The target is an archaeal acyl carrier protein: MSIEEEVIKIVAEQFKIEESQINRNTKFVDDLKAKSIQIIEMCATMEDQFDIEIDMEEARKNKTVGEAIDYIEKLLKEK

The starting nanobody, numbered sequentially along its chain: QVQLQESGGGLVQAGGSLRLSCAASGNIDYSDFMGWYRQAPGKEREFVAAILSGDELIYADSVKGRFTISRDNAKNTVYLQMNSLKPEDTAVYYCASGLLRYWGQGTQVTVSS

In silico complex, binder last:
Amino acid sequence: MSIEEEVIKIVAEQFKIEESQINRNTKFVDDLKAKSIQIIEMCATMEDQFDIEIDMEEARKNKTVGEAIDYIEKLLKEK
Amino acid sequence: QVQLQESGGGLVQAGGSLRLSCAASGNIDYSDFMGWYRQAPGKEREFVAAILSGDELIYADSVKGRFTISRDNAKNTVYLQMNSLKPEDTAVYYCASGLLRYWGQGTQVTVSS
């Protein structure tokens, strides 16, 4: 399973929607109506699943799922 | 390593108040998250309140207006002031930090009717 597929699955589970409703252009706030706690819990799940440390100030700059995917891929390369 | 120790739980009558404390020690990084979850018997653990970097405060809808979270950075301690307590607030309260990587052992809060 690719990093993109894994991230999309985490997003889908957090927001209780189908993976098919999510693509790289999906916006957390505008499209998913994300609340801060949902973003925090999603990031915690990603930290656990990918065995990485996520800085919330940096993570919150990612407005779309695509930006989040790129951010996770970057952290994994720096690991 | 971060160690979290909750205190301040107990038995209180409905309408009463309690103040929980979470003292942190070790390699503490408060840049991301410090907050409270709770778990009642037979239920999933649920979010209560948190402080983020920059002192942003987040509350669950069920506790807004009744609970107040605060931080004393000099003591590496986060507090949860719980007012107007209801029997539905009965749970083990857990402190969490580091994007939910570190958890305390929990402190029991019991609200009698």
């Amino acid at each position: 399973m690719s990093i993109e597929e894994e991230v999309i699955k985490i997003v889908a589970e957090q927001f209780k929607i189908e993976e098919s409703q999510i693509n790289r252009n999906t916006k957390f706030v505008d499209d998913l109506k994300a609340k801060s706690i949902q973003i925090i819990e999603m990031c915690a799940t990603m930290e656990d699943q990918f065995d990485i440390e996520i800085d919330m100030e940096e993570a919150r700059k990612n407005k779309t799922v695509g930006e989040a995917i790129d951010y996770i891929e970057k952290l994994l390369k720096e690991k | 390593q971060v160690q979290l120790q909750e205190s301040g739980g107990g038995l209180v009558q409905a309408g009463g108040s309690l103040r929980l404390s979470c003292a942190a020690s070790g390699n503490i990084d408060y840049s991301d998250f410090m907050g409270w979850y709770r778990q009642a018997p037979g239920k999933e653990r649920e979010f209560v309140a948190a402080i983020l970097s920059g002192d942003e405060l987040i509350y669950a809808d069920s506790v807004k207006g009744r609970f107040t979270i605060s931080r004393d950075n000099a003591k590496n301690t986060v507090y949860l002031q719980m007012n107007s307590l209801k029997p539905e607030d009965t749970a083990v309260y857990y402190c969490a930090s580091g994007l939910l990587r570190y958890w305390g052992q929990g402190t029991q809060v019991t609200v009698s009717s």

Every structure and every shift in binding described here was computed, not measured.

## Round 1: CDR2 and CDR3 together

S53T/E56Q/L99E/L100R was predicted to diminish binding sharply. In the starting design's CDR2, S53 hydrogen-bonded to target E57 and E56 formed a salt bridge with target R60. In CDR3, L99 lay against target E47, I54 and M56, and L100 against target E41 and A44. The variant could not be placed reliably. A carboxylate at 99, between an acid and two hydrophobic side chains, looked costly, but the four effects could not be separated.

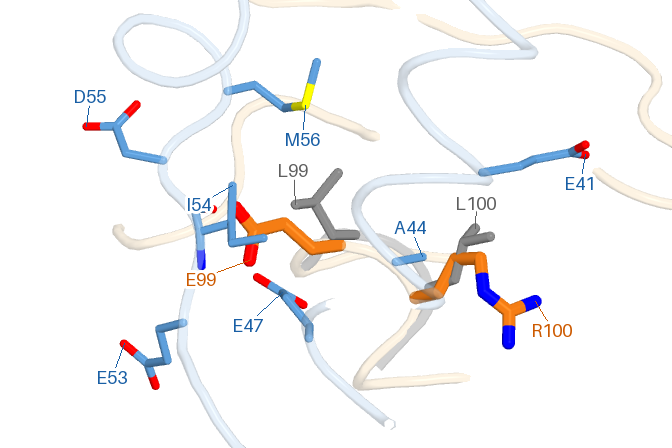
L99E/L100R laid onto the parent's pose, with old side chains gray, new ones orange and target residues, including E41, E47, I54 and M56, blue. These views use one predicted model apiece and draw its polar contacts as dashes; some don't hold up in repeat predictions, and the text doesn't count them.

## Round 2: All three loops

D32E/L52G/S53T/L99F was far less likely to bind, by the model. E32 reached target M56, and F99 settled against target I40, C43, I54 and M56. CDR2, however, lost its contact from 52 to target I40, its hydrogen bond from 53 to target E57 and its salt bridge from 56 to target R60. Those losses probably outweighed the new packing.

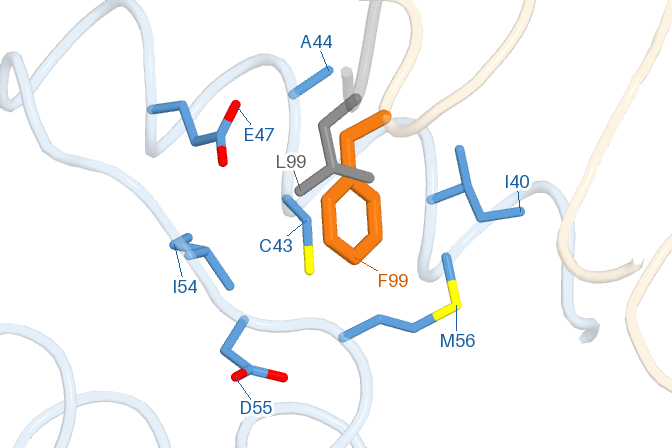
L99F among target I40, C43, E47, I54 and M56.

## Round 3: Valine at 33

F33V, in CDR1, diminished predicted binding. Valine still met target I40, as the phenylalanine had, but binder L99 came away from target M56. A short, branched side chain presumably covered this hydrophobic patch less fully than the ring.

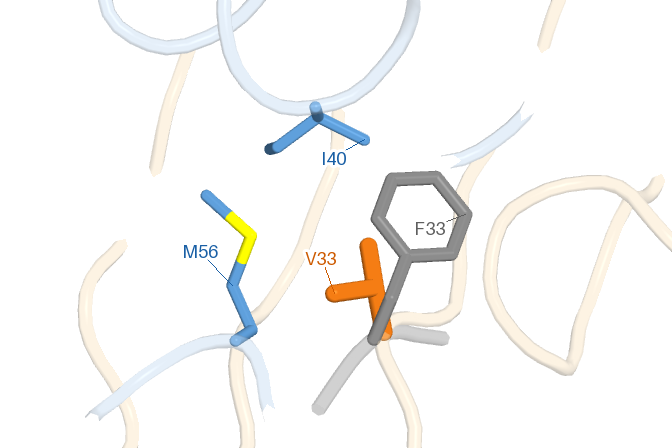
F33V beside target I40 and M56.

## Round 4: Lysine at 100

With L100K, the model made the nanobody less likely to bind. Lysine kept the leucine's contact with target A44 and turned the one with target E41 into a salt bridge. Although some contacts appeared elsewhere, binder L52 left target I40 and binder L99 left target I54. An exposed ion pair, which competes with water, was apparently a poor trade for that hydrophobic packing.

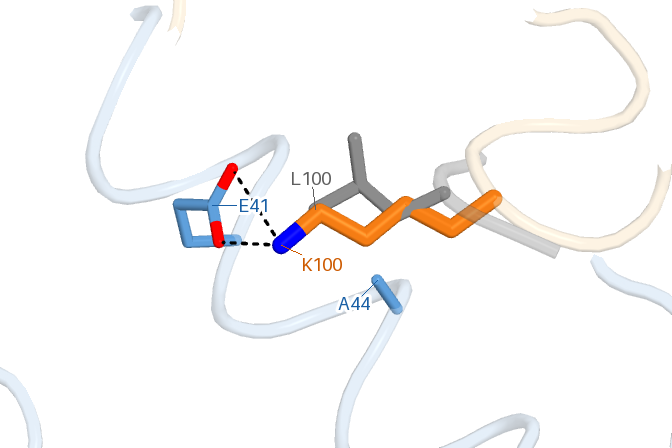
L100K next to target E41 and A44.

## Round 5: Phenylalanine at 101

R101F was predicted to diminish binding greatly. This CDR3 arginine had formed a salt bridge with target E47, and no dependable pose emerged for the variant. A nonpolar ring may simply have been ill suited to this acidic edge of the site.

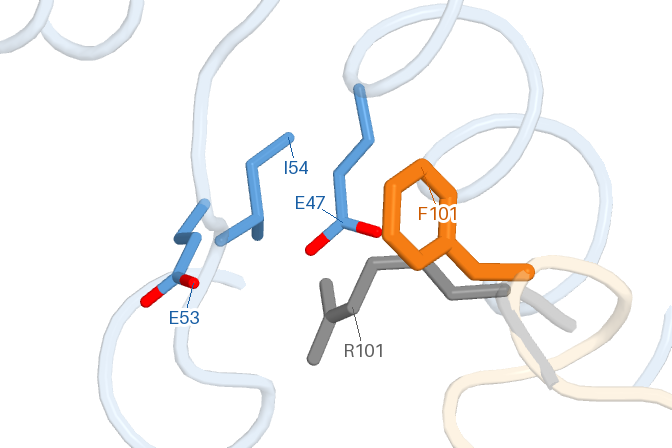
R101F laid onto the parent's pose, near target E47, E53 and I54.

## Round 6: Positions 33, 58, 98 and 100

The model rated F33Y/I58V/G98N/L100V much less likely to bind. Y33 stayed on target I40, V58 added target I37 and I40 to the isoleucine's contact with S36, and N98 only grazed target E47, as glycine had. V100, though, lost the leucine's packing on target E41 and A44, and the hydrogen bond from framework Y37 to target E41 disappeared. Loosening around that glutamate was a plausible cause, though no single change could be blamed.

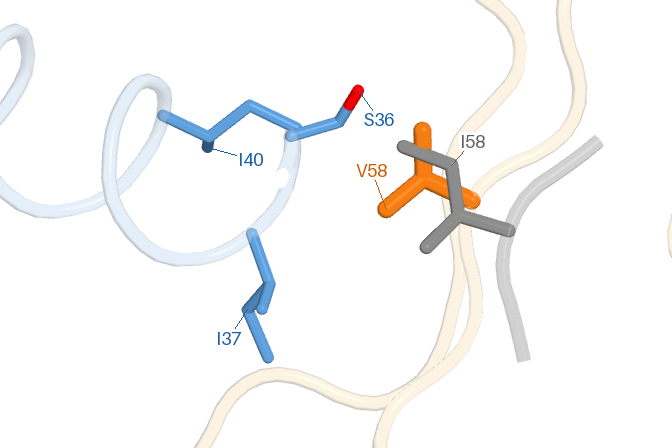
I58V with target S36, I37 and I40.

## Round 7: Tryptophan at 32

D32W left predicted binding essentially unchanged and was not kept. The CDR1 aspartate had only brushed target M56, whereas the indole rested on both I40 and M56 of the target. There was evidently room for a large ring, but filling it was not enough.

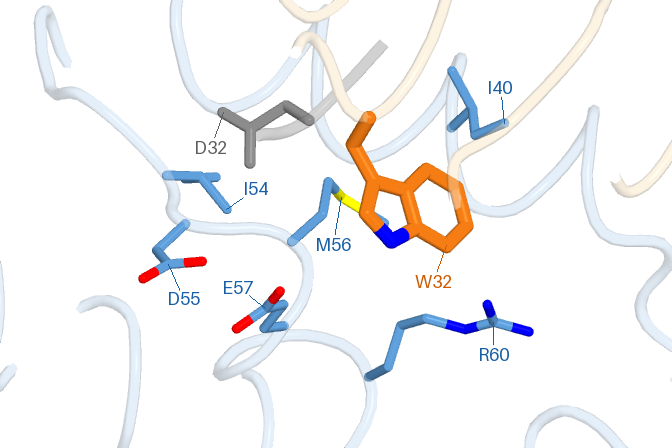
D32W near target I40, M56, E57 and R60.

## Round 8: Tyrosine at 101

R101Y made binding far less likely, by the model. In place of the salt bridge, Y101 made a backbone hydrogen bond with target E47 and leaned on target I52 and E53. These contacts did not explain so large a drop, but two aromatics had now fared badly at this position.

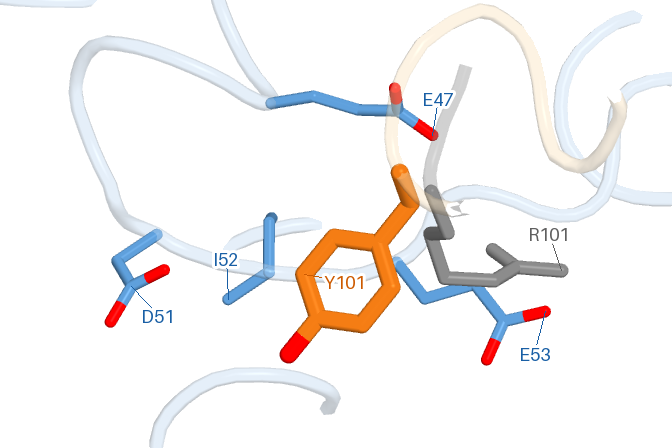
R101Y, with the parent laid onto the new pose, beside target E47, I52 and E53.

## Round 9: Positions 30, 32, 53 and 101

Y30G/D32N/S53R/R101K was predicted to boost binding and became the parent sequence. Where serine had offered a hydrogen bond, R53 lay along target E57 and formed a salt bridge with it. Position 30 made no lasting contact before or after, N32 lost the faint touch on target M56, and K101 gave up the salt bridge to target E47, which was therefore dispensable here. The new ion pair and the removal of an acid near an acidic surface may both have helped, but neither was tested alone.

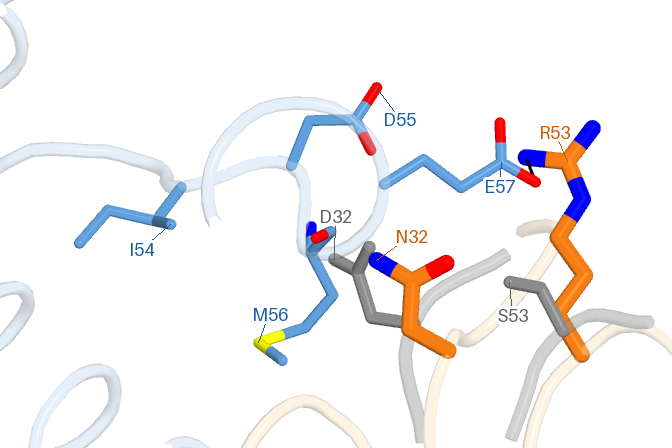
D32N/S53R facing target I54, D55, M56 and E57.

## Round 10: CDR1 and CDR2 together

Against the new parent sequence, D29S/S31I/D55G/E56S was predicted to diminish binding severely. Of the four original residues only E56 had a steady partner, target R60, and the variant had no trustworthy pose. Losing that salt bridge was the obvious suspect, although the other changes could have altered the shape of the loops.

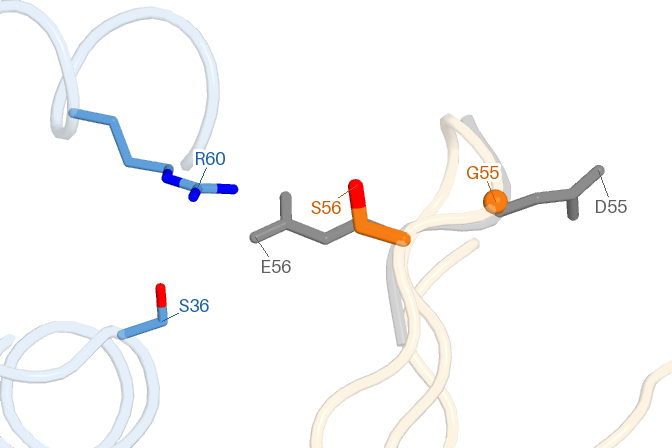
D55G/E56S laid onto the parent's pose, with target S36 and R60.

## Round 11: A leucine and three tyrosines

F33L/R53Y/I58Y/L100Y came out of the model far less likely to bind. In the parent sequence, F33 met target I40, R53 paired with target E57, I58 touched target S36, and L100 covered target E41 and A44. The variant's placement was too uncertain to read contacts from. Three bulky rings may have crowded the interface just as a charge pair was removed.

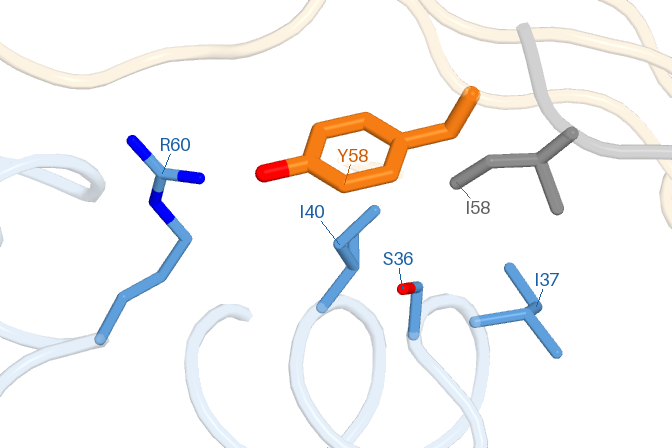
I58Y near target S36, I37, I40 and R60.

## Round 12: Tyrosine at 99

Predicted binding diminished with L99Y. The leucine had nestled among target C43, A44, E47, I54 and M56, while tyrosine kept only M56 and picked up target I40. The longer, rigid ring seemed unable to sit in the hollow that leucine filled.

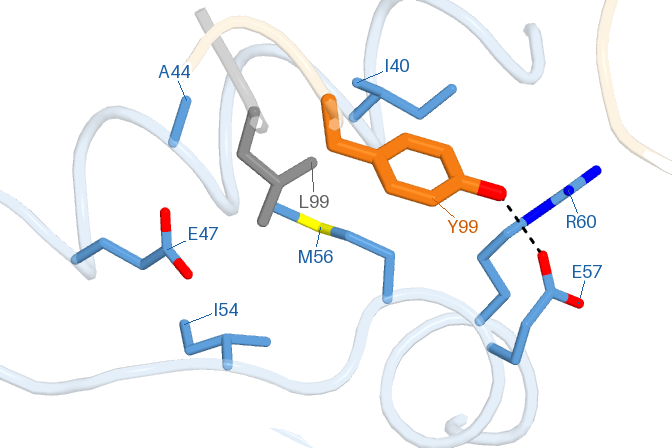
L99Y among target I40, A44, E47, I54 and M56.

## Round 13: Methionine at 33

F33M was about as likely to bind as the parent sequence, by the model, and was not carried forward. Methionine preserved the packing on target I40. Binder N32 gained hydrogen bonds to the backbone of target I54 and M56, and binder R53 a salt bridge to target D55, with no net benefit. Set beside valine, this suggested that position 33 needed reach and hydrophobic bulk more than aromaticity.

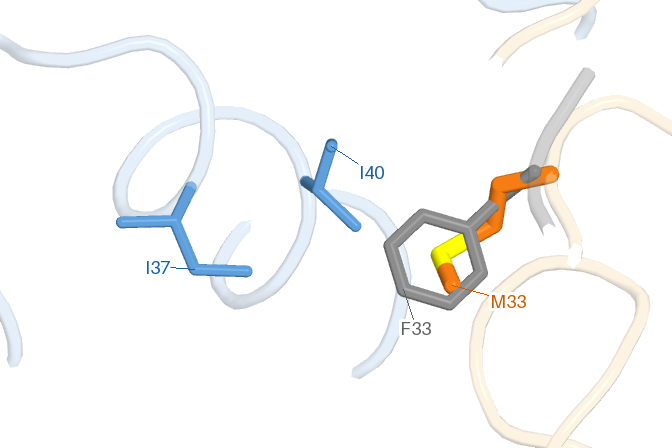
F33M beside target I37 and I40.

## Round 14: Positions 52, 53, 99 and 100

L52N/R53Y/L99F/L100D was predicted to diminish binding steeply. No reliable complex was obtained, so only the old contacts offered clues. A polar amide replaced the leucine on target I40, the charge pairing with target E57 was removed, and a ring took the snug place of binder L99. D100 would also have faced target E41, where repulsion was likely.

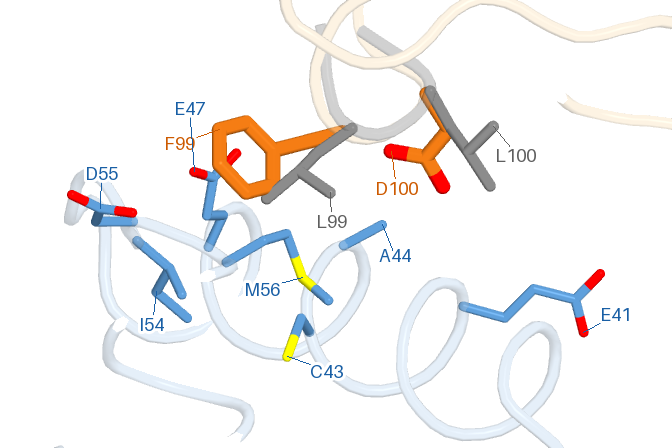
L99F/L100D laid onto the parent's pose, with target E41, A44, E47, I54 and M56.

## Round 15: Threonine at 58

I58T left the nanobody less likely to bind, by the model. The CDR2 isoleucine had rested on target S36, but the smaller, more polar threonine held no consistent contact. Binder E56 gained a hydrogen bond to target S36 and binder F33 reached target I37, apparently without making up for the lost packing.

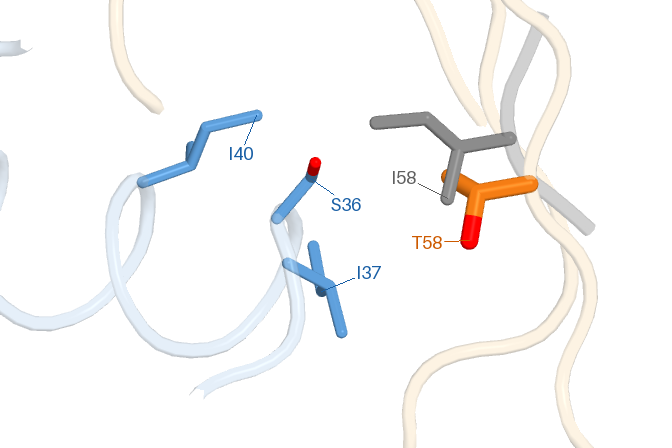
I58T with target S36, I37 and I40.

## Round 16: Tyrosine at 32

N32Y boosted predicted binding and joined the parent sequence. Asparagine had made no stable contact, whereas tyrosine lay across target I40, M56 and R60 and hydrogen-bonded to R60. Binder I58 also gained target I37. As the only change, it earned the credit. Tryptophan had reached the same two hydrophobic residues without benefit, albeit in an earlier parent sequence, so engaging the arginine as well probably made the difference.

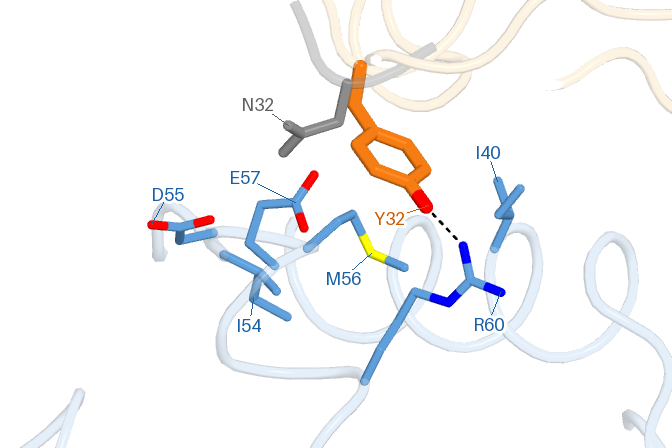
N32Y against target I40, M56 and R60.

## Round 17: Positions 32, 52, 56 and 98

By the model, Y32G/L52P/E56R/G98P was much less likely to bind. It stripped away the new tyrosine, replaced the leucine on target I40 and put a positive charge opposite target R60, where a salt bridge had been. G98 had no regular partner, but prolines there and at 52 could have distorted the loops. Without a credible pose, these possible causes could not be told apart.

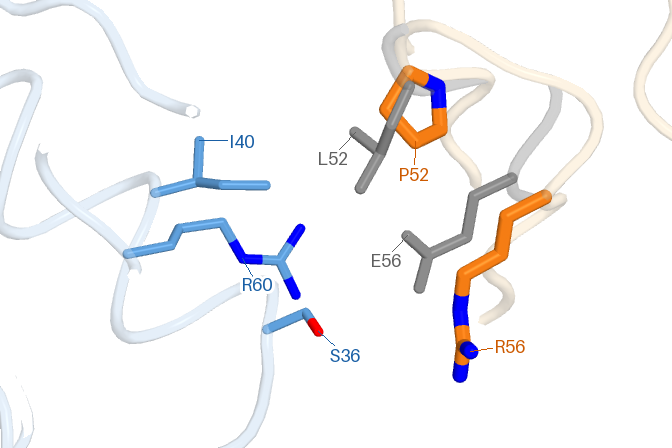
L52P/E56R laid onto the parent's pose, near target S36, I40 and R60.

## Round 18: Glycine at 52

L52G alone was predicted to diminish binding heavily. Position 52 lost its hold on target I40, and binder Y32 lost both its own packing on that isoleucine and its hydrogen bond to target R60. A hydrogen bond from binder E56 to target S36 was the only gain. The leucine seemed both to cover the target and to brace the tyrosine, and its removal may also have contributed in round 2.

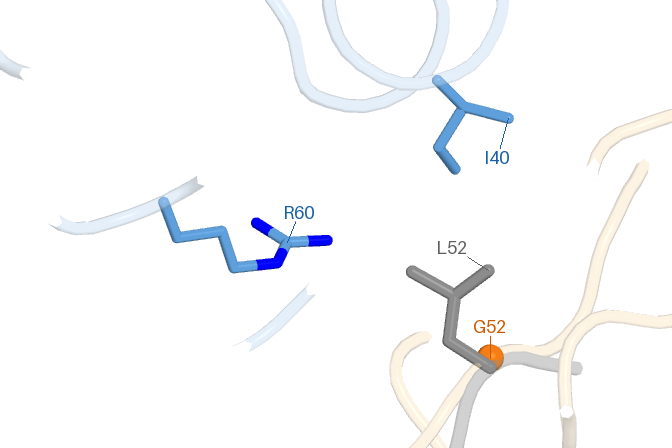
L52G beside target I40 and R60.

## Round 19: Asparagine at 53

R53N made no appreciable difference to predicted binding, and the parent sequence stood. In this background the arginine only skimmed target D55 and E57, while asparagine hydrogen-bonded to E57. A neutral donor apparently served as well, which cautioned against crediting round 9 to the salt bridge alone.

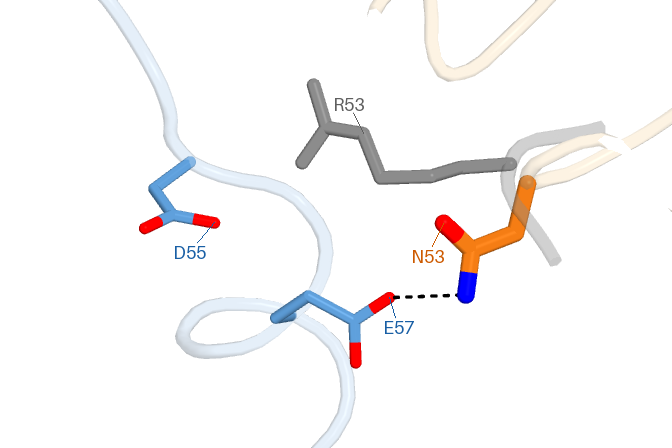
R53N near target D55 and E57.

## The resulting design

The best design came from round 16, carried Y30G/D32Y/S53R/R101K relative to the start, and was far more likely to bind, by the model: QVQLQESGGGLVQAGGSLRLSCAASGNIDGSYFMGWYRQAPGKEREFVAAILRGDELIYADSVKGRFTISRDNAKNTVYLQMNSLKPEDTAVYYCASGLLKYWGQGTQVTVSS

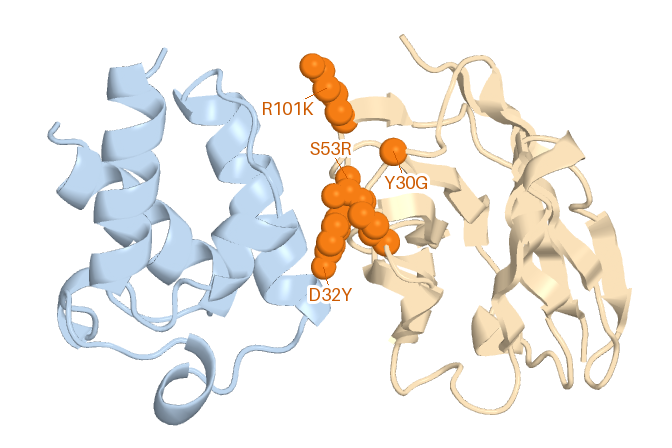
The final complex, with the target pale blue, the binder pale orange and the side chains that differ from the start as orange spheres.

## What this target wants

The predictions favored a hydrophobic cover over target I40, built in the confidently modelled final interface from binder Y32, F33 and L52. Position 32 did best with tyrosine, which could both pack and hydrogen-bond to target R60. Position 33 needed a sizeable nonpolar side chain, phenylalanine or methionine, and 52 its leucine. Around this center, the model preferred aliphatic residues: I58 on target I37, L99 on target A44, E47 and M56, and L100 on target E41 and A44. The framework took part too, with F47 on target I37 and Y37 hydrogen-bonded to target E41.

Among the polar positions, the favored designs kept binder E56 paired with target R60, although it was never changed alone, and carried a hydrogen-bond donor at 53 near target E57 and a basic residue at 101. The predictions argued against small side chains at 33, 52 and 58, aromatic rings at 99 and 101, and trading the leucine at 100 for a charge, even a complementary one. Added contacts often brought no predicted gain, especially when existing hydrophobic packing was given up for them.